# Antibody replacements against a WGR domain-containing protein

The surface this antibody Fv covers is mostly beta strand, bordered by the target's N-terminus and the edge of a helix. It mixes aromatic and aliphatic side chains with charged groups and exposed backbone. The target is a WGR domain-containing protein from Dadabacteria bacterium, possibly just one domain of it.

Target sequence: MRTFEYGSNLIHVHAYKSVLDGWALDVVAVIESRGGGPTVARSVTPGDQRFASFDDAIAAGKRMALEFIERAAG

Starting design: VH: EVQLVESGGGLVQPGGSLRLSCAASGFTLSDYYMHWVRQAPGKGLEWVAYIYAGEDDTSYADSVKGRFTISADTSKNTAYLQMNSLRAEDTAVYYCARQDNWGRGGYYFQYWGQGTLVTVSS VL: DIQMTQSPSSLSASVGDRVTITCRASQSILKLLAWYQQKPGKAPKLLIYSASKLQSGVPSRFSGSRSGTDFTLTISSLQPEDFATYYCQQYLSERLTFGQGTKVEIK

Predicted complex (target, then binder):
């Protein structure tokens, strides 16, 4: 898996090998830390896409999380 | 049959180094995430590190980062844990474990080795 | 790191008792939690994944549940082979963490 920081958010992306060859997303999680308050956790529903490599799957999951965060902000 | 056999444990002085091996059989090691998990005598489980050799994906616990290096030799179907700058708190039984990353799952362990004891003492 | 706090640290029970063990995460981990059983001198055995899904070959008396950041392992009717130490483990973050363990002993 990979973890990314984006402002007050942590992004966790889990990928797995698909039985149909290639890589797929299992978890795309956004954990928002609010100063002095409880963390807020959200999951972004991964699509049915398959990726040629682990790195491609991770990059796609990161992009999905960033888009989700930006929509929530705006 | 999936089997994991740890070796390389022993007695070492503080500041010393040791290399643990995890010999895998019944599967191709580079197809799976391999983990090290340790357990101090009479204490709980502590995750140490993982490697996915197929994509060179590694991660370490804060307690070992910069001192331990996880690696794999796919030609020998073996994972390694190089432990440097050893401390008394590193004394534990060290297990290797396999994660299944075929199909939907997660970072949890169905297959474990028997463990190898590392003792760090003056 | 995400801290996992188990309670109780130990308990005594009789064969046939209903046993409940809890694990609290220091932050949200969604449902990304596993439970393990460990007997002395043995490696841990996976019981539950995804908070509530039973691993193949594990008896149906074991179950798991989640309420927010609180996770529960339940043994509906304790058997002689269930006396062991139980650990929870989160796998949301790449730096995986275990609870400190709960020892289940014969009363």
């Amino acid at each position: 898996m990979r973890t990314f920081e984006y402002g007050s958010n942590l992004i966790h992306v889990h990928a797995y090998k698909s039985v149909l060859d290639g890589w797929a997303l299992d978890v795309v999680a956004v954990i928002e830390s609010r100063g002095g308050g409880p963390t807020v956790a959200r999951s972004v529903t991964p699509g049915d896409q398959r990726f040629a490599s682990f790195d491609d799957a991770i990059a796609a999951g990161k992009r999905m999380a960033l888009e989700f965060i930006e929509r929530a902000a705006g | 049959e999936v089997q994991l056999v740890e070796s390389g444990g022993g007695l070492v002085q503080p500041g010393g180094s040791l290399r643990l091996s995890c010999a895998a059989s019944g599967f191709t090691l580079s197809d799976y995430y391999m983990h090290w998990v340790r357990q101090a005598p009479g204490k709980g489980l502590e995750w140490v590190a993982y490697i996915y050799a197929g994509e060179d994906d590694t991660s370490y616990a804060d307690s070992v980062k910069g001192r331990f290096t996880i690696s794999a030799d796919t030609s020998k179907n073996t994972a390694y844990l190089q432990m440097n700058s050893l401390r008394a708190e590193d004394t534990a039984v060290y297990y290797c474990a396999r994660q299944d990353n075929w199909g939907r799952g997660g970072y949890y362990f169905q297959y474990w080795g028997q463990g190898t004891l590392v003792t760090v003492s003056s | 790191d995400i801290q996992m706090t188990q309670s109780p640290s130990s308990l005594s029970a009789s064969v046939g008792d209903r046993v409940t063990i809890t694990c609290r995460a220091s932050q949200s981990i969604l449902k990304l939690l596993a439970w393990y059983q460990q007997k002395p001198g043995k490696a841990p055995k996976l019981l539950i994944y995804s908070a509530s899904k039973l691993q193949s070959g594990v008896p149906s008396r074991f179950s798991g549940s989640r309420s927010g950041t609180d996770f529960t392992l339940t043994i509906s009717s304790l058997q002689p082979e269930d006396f062991a130490t139980y650990y929870c483990q989160q796998y949301l973050s790449e730096r995986l963490t275990f609870g400190q363990g709960t020892k289940v002993e014969i009363k």

All structures here are computer models, and their effects on binding are predicted, not measured.

H: and L: mark the binder's heavy and light chains, each numbered sequentially; residues without a prefix belong to the target. Each mutant is built on and compared with the current lead, initially the starting design.

## Mutant 1

Q: What does the charge reversal H:E55R in CDR-H2 do?

A: Predicted affinity is about the same, so the replacement is not kept. The glutamate packs against W23 and F54. Arginine keeps F54 and forms a salt bridge with D55, but it also brings positive charge near R2, and H:Y50 loses its hydrogen bond to the M1 backbone. The gains and losses may cancel.

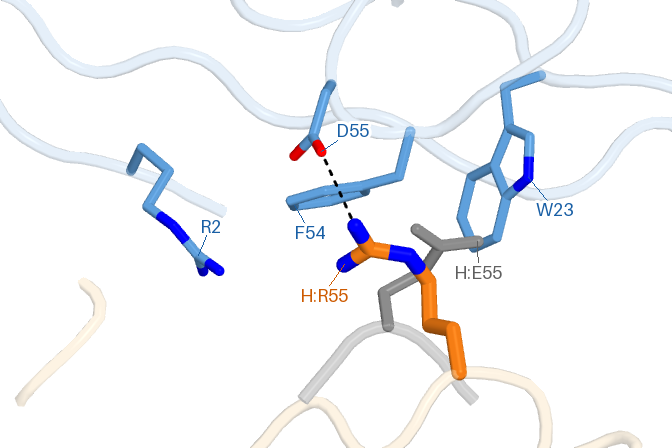
H:E55R near R2, W23, F54 and D55, with the old side chain gray, the new one orange and target residues blue. Dashes in these pictures mark polar contacts in a single prediction; a bond that most other predictions lack is treated as absent in the text.

## Mutant 2

Q: How does CDR-L3 respond to L:S93P?

A: The mutant is predicted to bind far more weakly and is dropped. The serine only brushes M1 and H12, and the proline version cannot be placed reliably on the target. Proline restricts the backbone, which might disturb the hydrogen bonds that neighboring L:L92 and L:E94 make to H14 and T3.

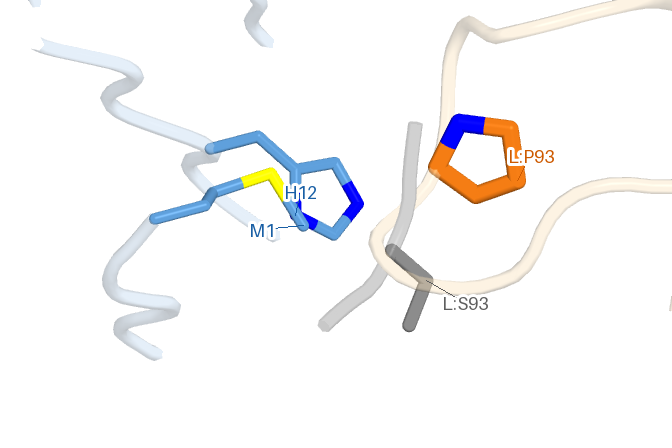
L:S93P with target residues M1 and H12.

## Mutant 3

Q: What follows from L:L92F, also in CDR-L3?

A: Predicted affinity falls sharply, and the starting design remains the current lead. The leucine rests against H12 and I31 while its backbone hydrogen-bonds to H14. No dependable complex emerges with phenylalanine. It is also hydrophobic, so the trouble may be the shape of its broad, rigid ring.

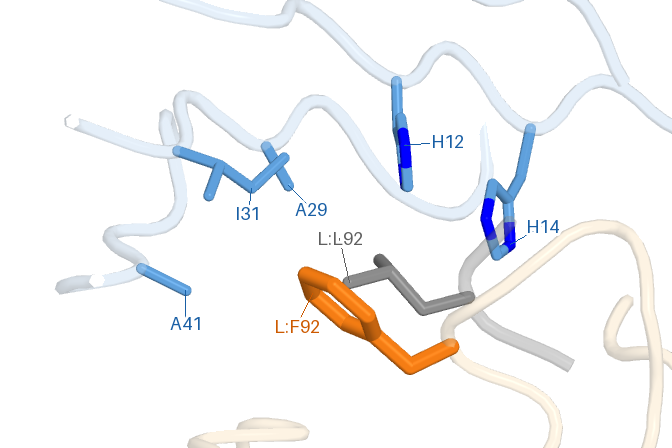
L:L92F among H12, H14, A29, I31 and A41.

## Mutant 4

Q: What happens when H:Y33L in CDR-H1 is paired with L:S28N in CDR-L1?

A: The pair is predicted to weaken binding and is set aside. H:Y33 lightly touches M1 and F54, while L:S28 grazes I31, T39 and A41. The mutant's position on the target is uncertain, and these faint contacts do not reveal which replacement is responsible.

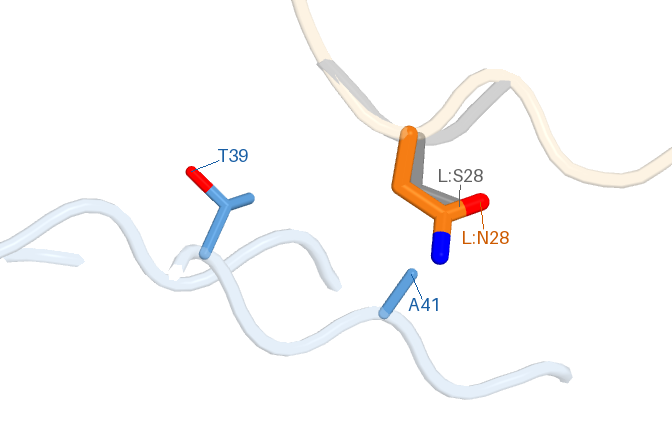
L:S28N beside T39 and A41.

## Mutant 5

Q: How do H:Y52P and H:D57S act together in CDR-H2?

A: This mutant is predicted to bind more tightly and becomes the current lead. Position H:52 trades tyrosine's packing on K17 and W23 for proline's on F54. At H:57, the salt bridge to R2 and the hydrogen bond to M1 give way to a backbone hydrogen bond to R2 and a hydrogen bond to D55, while F54 packing stays.

H:Y33 now settles against W23 and F54 and bonds to the A15 backbone, though L:L32 loses V27. The smaller side chains may make room for H:Y33, but neither replacement can be credited alone.

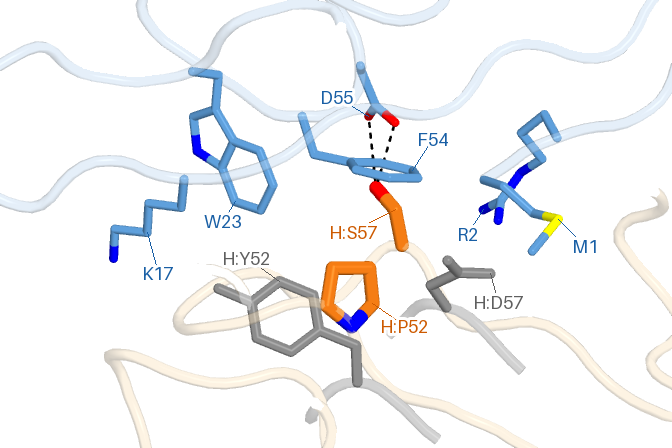
H:D57S and H:Y52P with M1, R2, K17, W23, F54 and D55.

## Mutant 6

Q: What comes of two new aromatics, H:N101Y in CDR-H3 and L:S93F in CDR-L3?

A: Predicted binding weakens greatly, so neither is kept. H:N101 has no persistent target contact, and L:S93 just skims M1, T3 and H12. Modelling finds no convincing arrangement for the mutant. Either ring might crowd its loop or the interface.

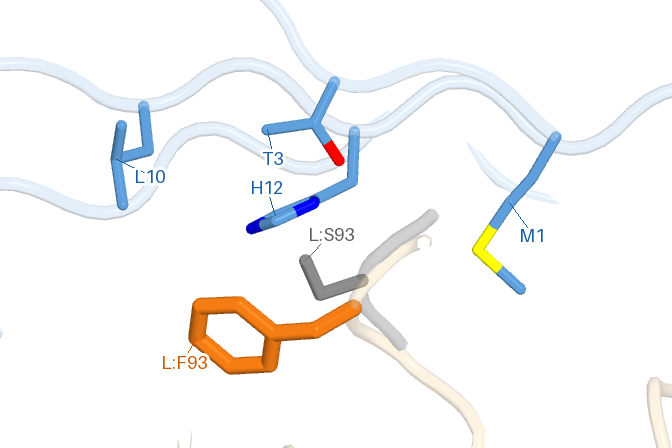
L:S93F near M1, T3, L10 and H12.

## Mutant 7

Q: What is the effect of H:W102R, H:R104P and H:Y108G in CDR-H3?

A: Predicted affinity rises, and all three pass into the current lead. At H:102, tryptophan's packing on V19 becomes a light touch of arginine on Y16 and V19. Proline at H:104 still packs on Y16, but gives up arginine's hydrogen bond to it and contact with D26. Position H:108 has no lasting target contact either way.

Elsewhere, H:Y33 and H:Y50 gain packing on M1, and H:Y33 bonds to its backbone, while hydrogen bonds to R2 and D55 disappear. Since the replaced residues gain little directly, a reshaped loop may seat the antibody better around M1.

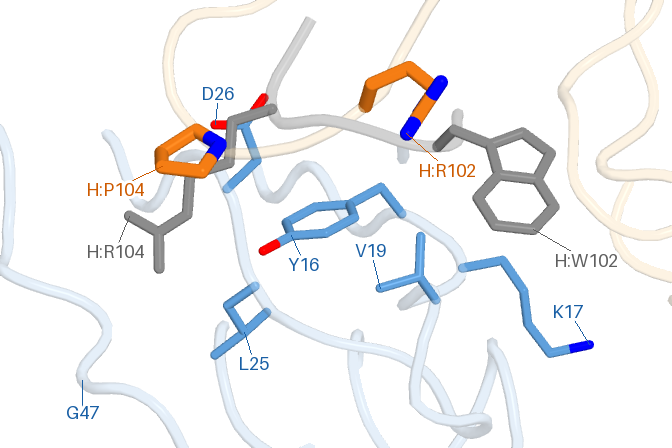
H:R104P and H:W102R with Y16, K17, V19 and D26.

## Mutant 8

Q: What do H:S59T in CDR-H2, H:P104L in CDR-H3 and L:S93G in CDR-L3 do together?

A: They are predicted to weaken binding, and the current lead stands. Position H:59 loses a faint contact with R2, and H:104 exchanges packing on Y16 for a backbone hydrogen bond to D26. Glycine at L:93 keeps serine's light contacts. H:S57 regains D55, but R2 loses both a hydrogen bond from H:T58 and a salt bridge from L:E94. The looser hold on R2 and Y16 could explain the decline.

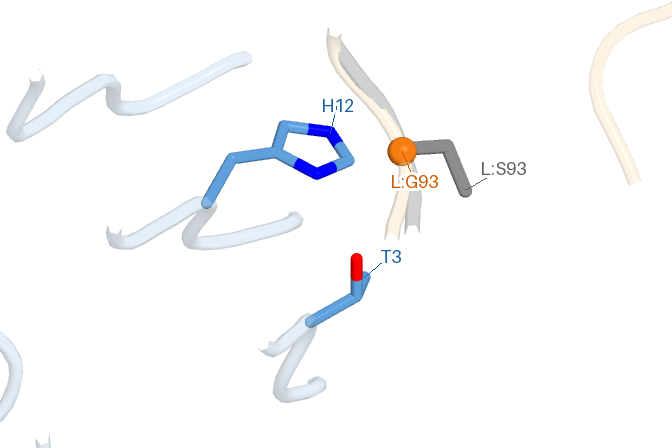
L:S93G beside T3 and H12.

## Mutant 9

Q: How does the reversion H:P52Y fare alongside L:L30V in CDR-L1?

A: A large fall in affinity is predicted, and the pair is discarded. H:P52 by now packs on both W23 and F54, while L:L30 lightly touches V27, A29, A41 and S43. The mutant has no trustworthy bound structure. Tyrosine may no longer fit the rearranged interface, though the shorter valine could also be responsible.

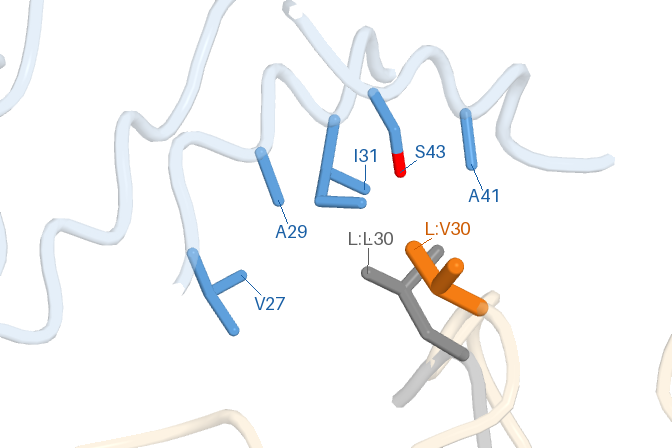
L:L30V near V27, A29, I31, A41 and S43.

## Mutant 10

Q: What does removing a charge with H:D56S in CDR-H2 do?

A: Predicted binding is essentially unchanged, and the replacement is not carried forward. Neither residue holds a contact with the target. H:E55 loses its interactions with W23 and F54, while H:A53 picks up W23 and hydrogen bonds form from H:S57 to D55 and H:R102 to K17. These shifts seem to balance.

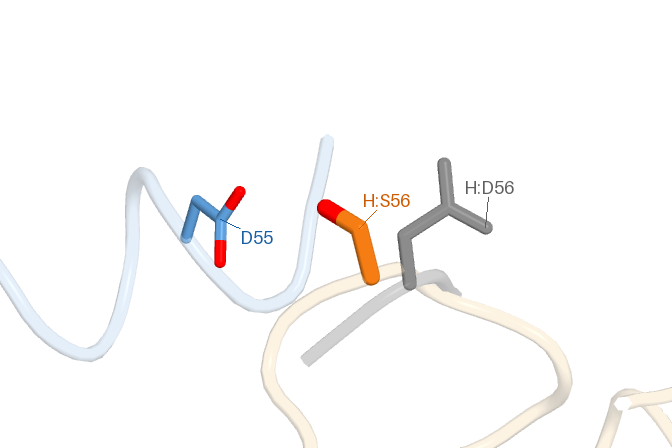
H:D56S with target residue D55.

## Mutant 11

Q: What happens with H:G106R in CDR-H3?

A: The replacement is predicted to strengthen binding and joins the current lead. Glycine's backbone hydrogen bond to D26 is lost, and arginine only grazes that residue, without a salt bridge. The gains lie elsewhere: H:R102 bonds to the K17 backbone, L:L32 packs on V27 again, and the L:L92 backbone bonds to H12. The benefit may therefore come from a shift in how both chains sit.

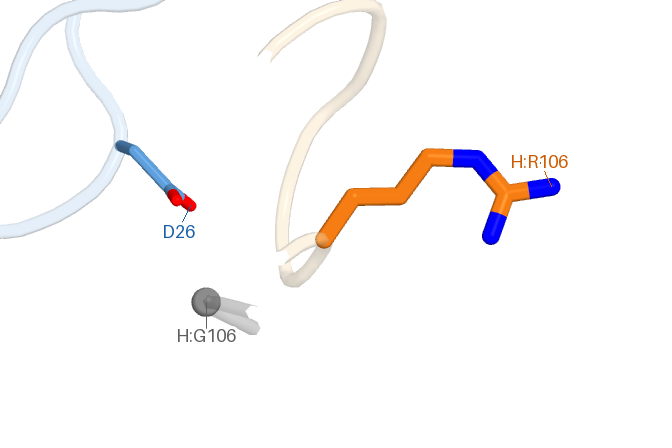
H:G106R next to D26.

## Mutant 12

Q: How does L:L32S in CDR-L1 affect the design?

A: Predicted affinity falls, so leucine stays. It packs against V27, whereas the small, polar serine merely brushes H14. L:S28 also loses its hydrogen bond to T39, and the packing of L:L92 on I31 and L:E94 on M1 disappears. H:Y107 gains contacts with D26, apparently too little to compensate. This hydrophobic contact may help steady the light chain.

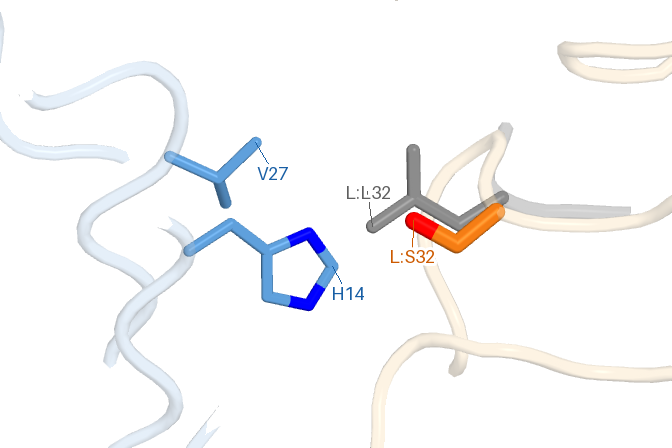
L:L32S with H14 and V27.

## Mutant 13

Q: What is the result of L:L92H in CDR-L3?

A: The mutant is predicted to bind much more weakly and is not retained. Leucine packs on H12 and I31, with backbone hydrogen bonds to H12 and H14. Histidine, like phenylalanine earlier, leaves the binding mode unresolved. Two rings of different polarity fare similarly, suggesting that this spot suits leucine's branched aliphatic shape.

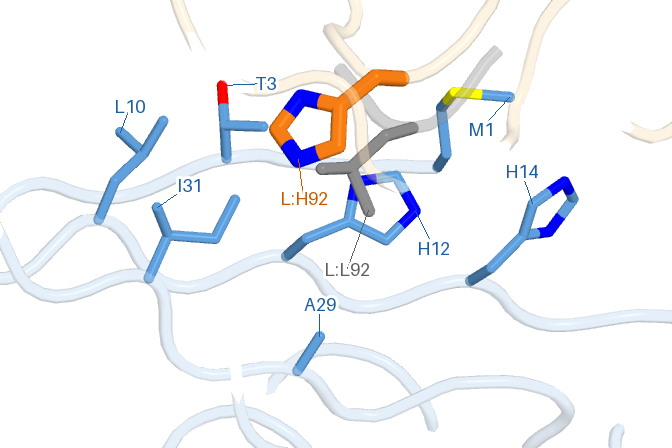
L:L92H among H12, H14, A29 and I31.

## Mutant 14

Q: What follows from combining H:Y33F, H:D56N and H:R102N across the heavy-chain loops?

A: Weaker binding is predicted, leaving the current lead in place. Phenylalanine at H:33 still packs on W23 and F54, but lacks the hydroxyl that bonds to the M1 and A15 backbones. Asparagine at H:102 loses arginine's packing on V19 and its bonds to the K17 and S18 backbones. Position H:56 stays out of contact.

H:Y107 gains H14 and D26, but L:L96 leaves M1 and H:E55 approaches the like-charged D55. The lost hydrogen bonds are a plausible cause, though no single replacement is isolated.

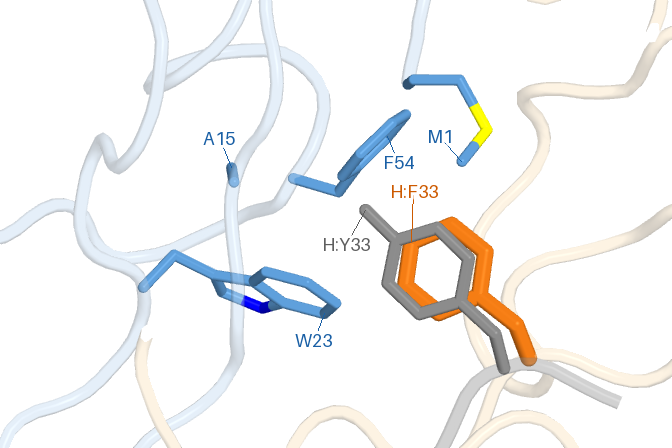
H:Y33F with M1, A15, W23 and F54.

## Mutant 15

Q: How do H:N101I and H:Y107G in CDR-H3 fare?

A: The pair is predicted to bind more weakly and is dropped. Isoleucine gains packing on W23, but the backbone-to-backbone hydrogen bond between H:101 and K17 breaks. Glycine removes tyrosine's slight touch on M1. The bonds from H:R102 to K17 and L:L92 to H12 also vanish, which may outweigh the added hydrophobic contact.

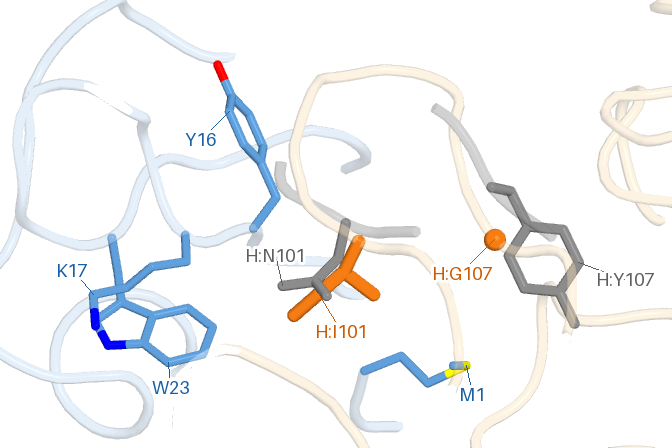
H:N101I and H:Y107G near M1, Y16, K17 and W23.

## Mutant 16

Q: What does H:N101I do with H:L29I in CDR-H1 and L:K53T in CDR-L2?

A: Predicted affinity drops, and none of the three is kept. Positions H:29 and L:53 make no sustained target contact before or after. This time isoleucine packs on W23 and keeps the backbone bond to K17, which also gains bonds from H:S30 and H:G103. However, H:R102 loses K17, L:L32 loses V27 and L:Y91 loses H14. Both mutants carrying H:N101I break the H:R102 bond, a possible shared cause.

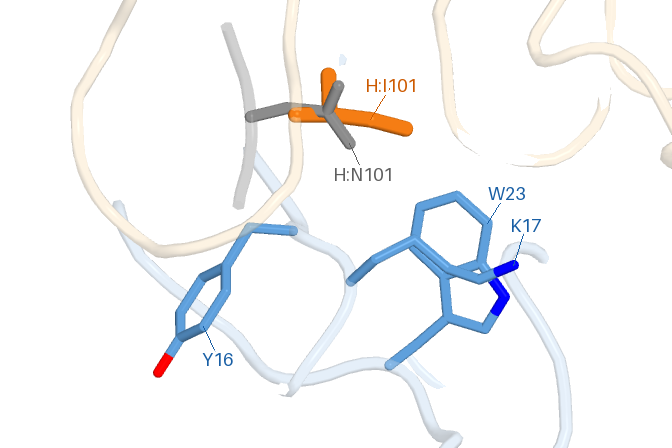
H:N101I beside Y16, K17 and W23.

## The final design

The best design is mutant 11, which carries H:Y52P, H:D57S, H:W102R, H:R104P, H:G106R and H:Y108G with an unchanged light chain. It is predicted to bind far more tightly than the starting design, and its interface is modelled with confidence.

Final sequence: VH: EVQLVESGGGLVQPGGSLRLSCAASGFTLSDYYMHWVRQAPGKGLEWVAYIPAGEDSTSYADSVKGRFTISADTSKNTAYLQMNSLRAEDTAVYYCARQDNRGPGRYGFQYWGQGTLVTVSS VL: DIQMTQSPSSLSASVGDRVTITCRASQSILKLLAWYQQKPGKAPKLLIYSASKLQSGVPSRFSGSRSGTDFTLTISSLQPEDFATYYCQQYLSERLTFGQGTKVEIK

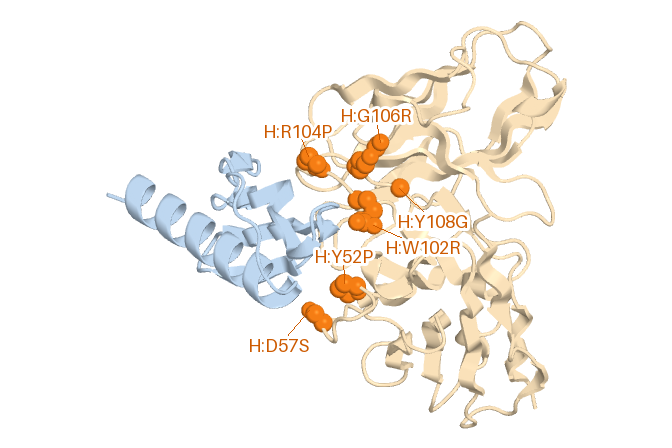
The whole final complex, with the target pale blue, the binder pale orange and side chains that differ from the start as orange spheres.

## What this target wants

At W23 and F54, the predictions favor close packing from H:Y33, H:E55 and a compact proline at H:52, with a small polar H:S57 between F54 and R2. The hydroxyl of H:Y33 also reaches the M1 and A15 backbones. H:Y50, L:E94 and L:L96 surround M1, and the acidic L:E94 pairs with R2.

Along Y16 to V19, the favored arrangement has H:N101 and a long, hydrogen-bonding H:R102 engaging the target backbone, H:D31 pairing with K17, and H:P104 resting on Y16. Arginine is favored over glycine at H:106, apparently indirectly. Of the retained replacements, only that one is tested alone.

On the light chain, the predictions favor leucine at L:92 against H12 and I31, leucine at L:32 against V27, and backbone hydrogen bonds to H12 and H14. They argue against rings at L:92, proline at L:93 and a small polar residue at L:32. Other changes at L:93, and replacements of H:Y33 or H:N101, also look unfavorable, though that evidence comes only from combined mutants.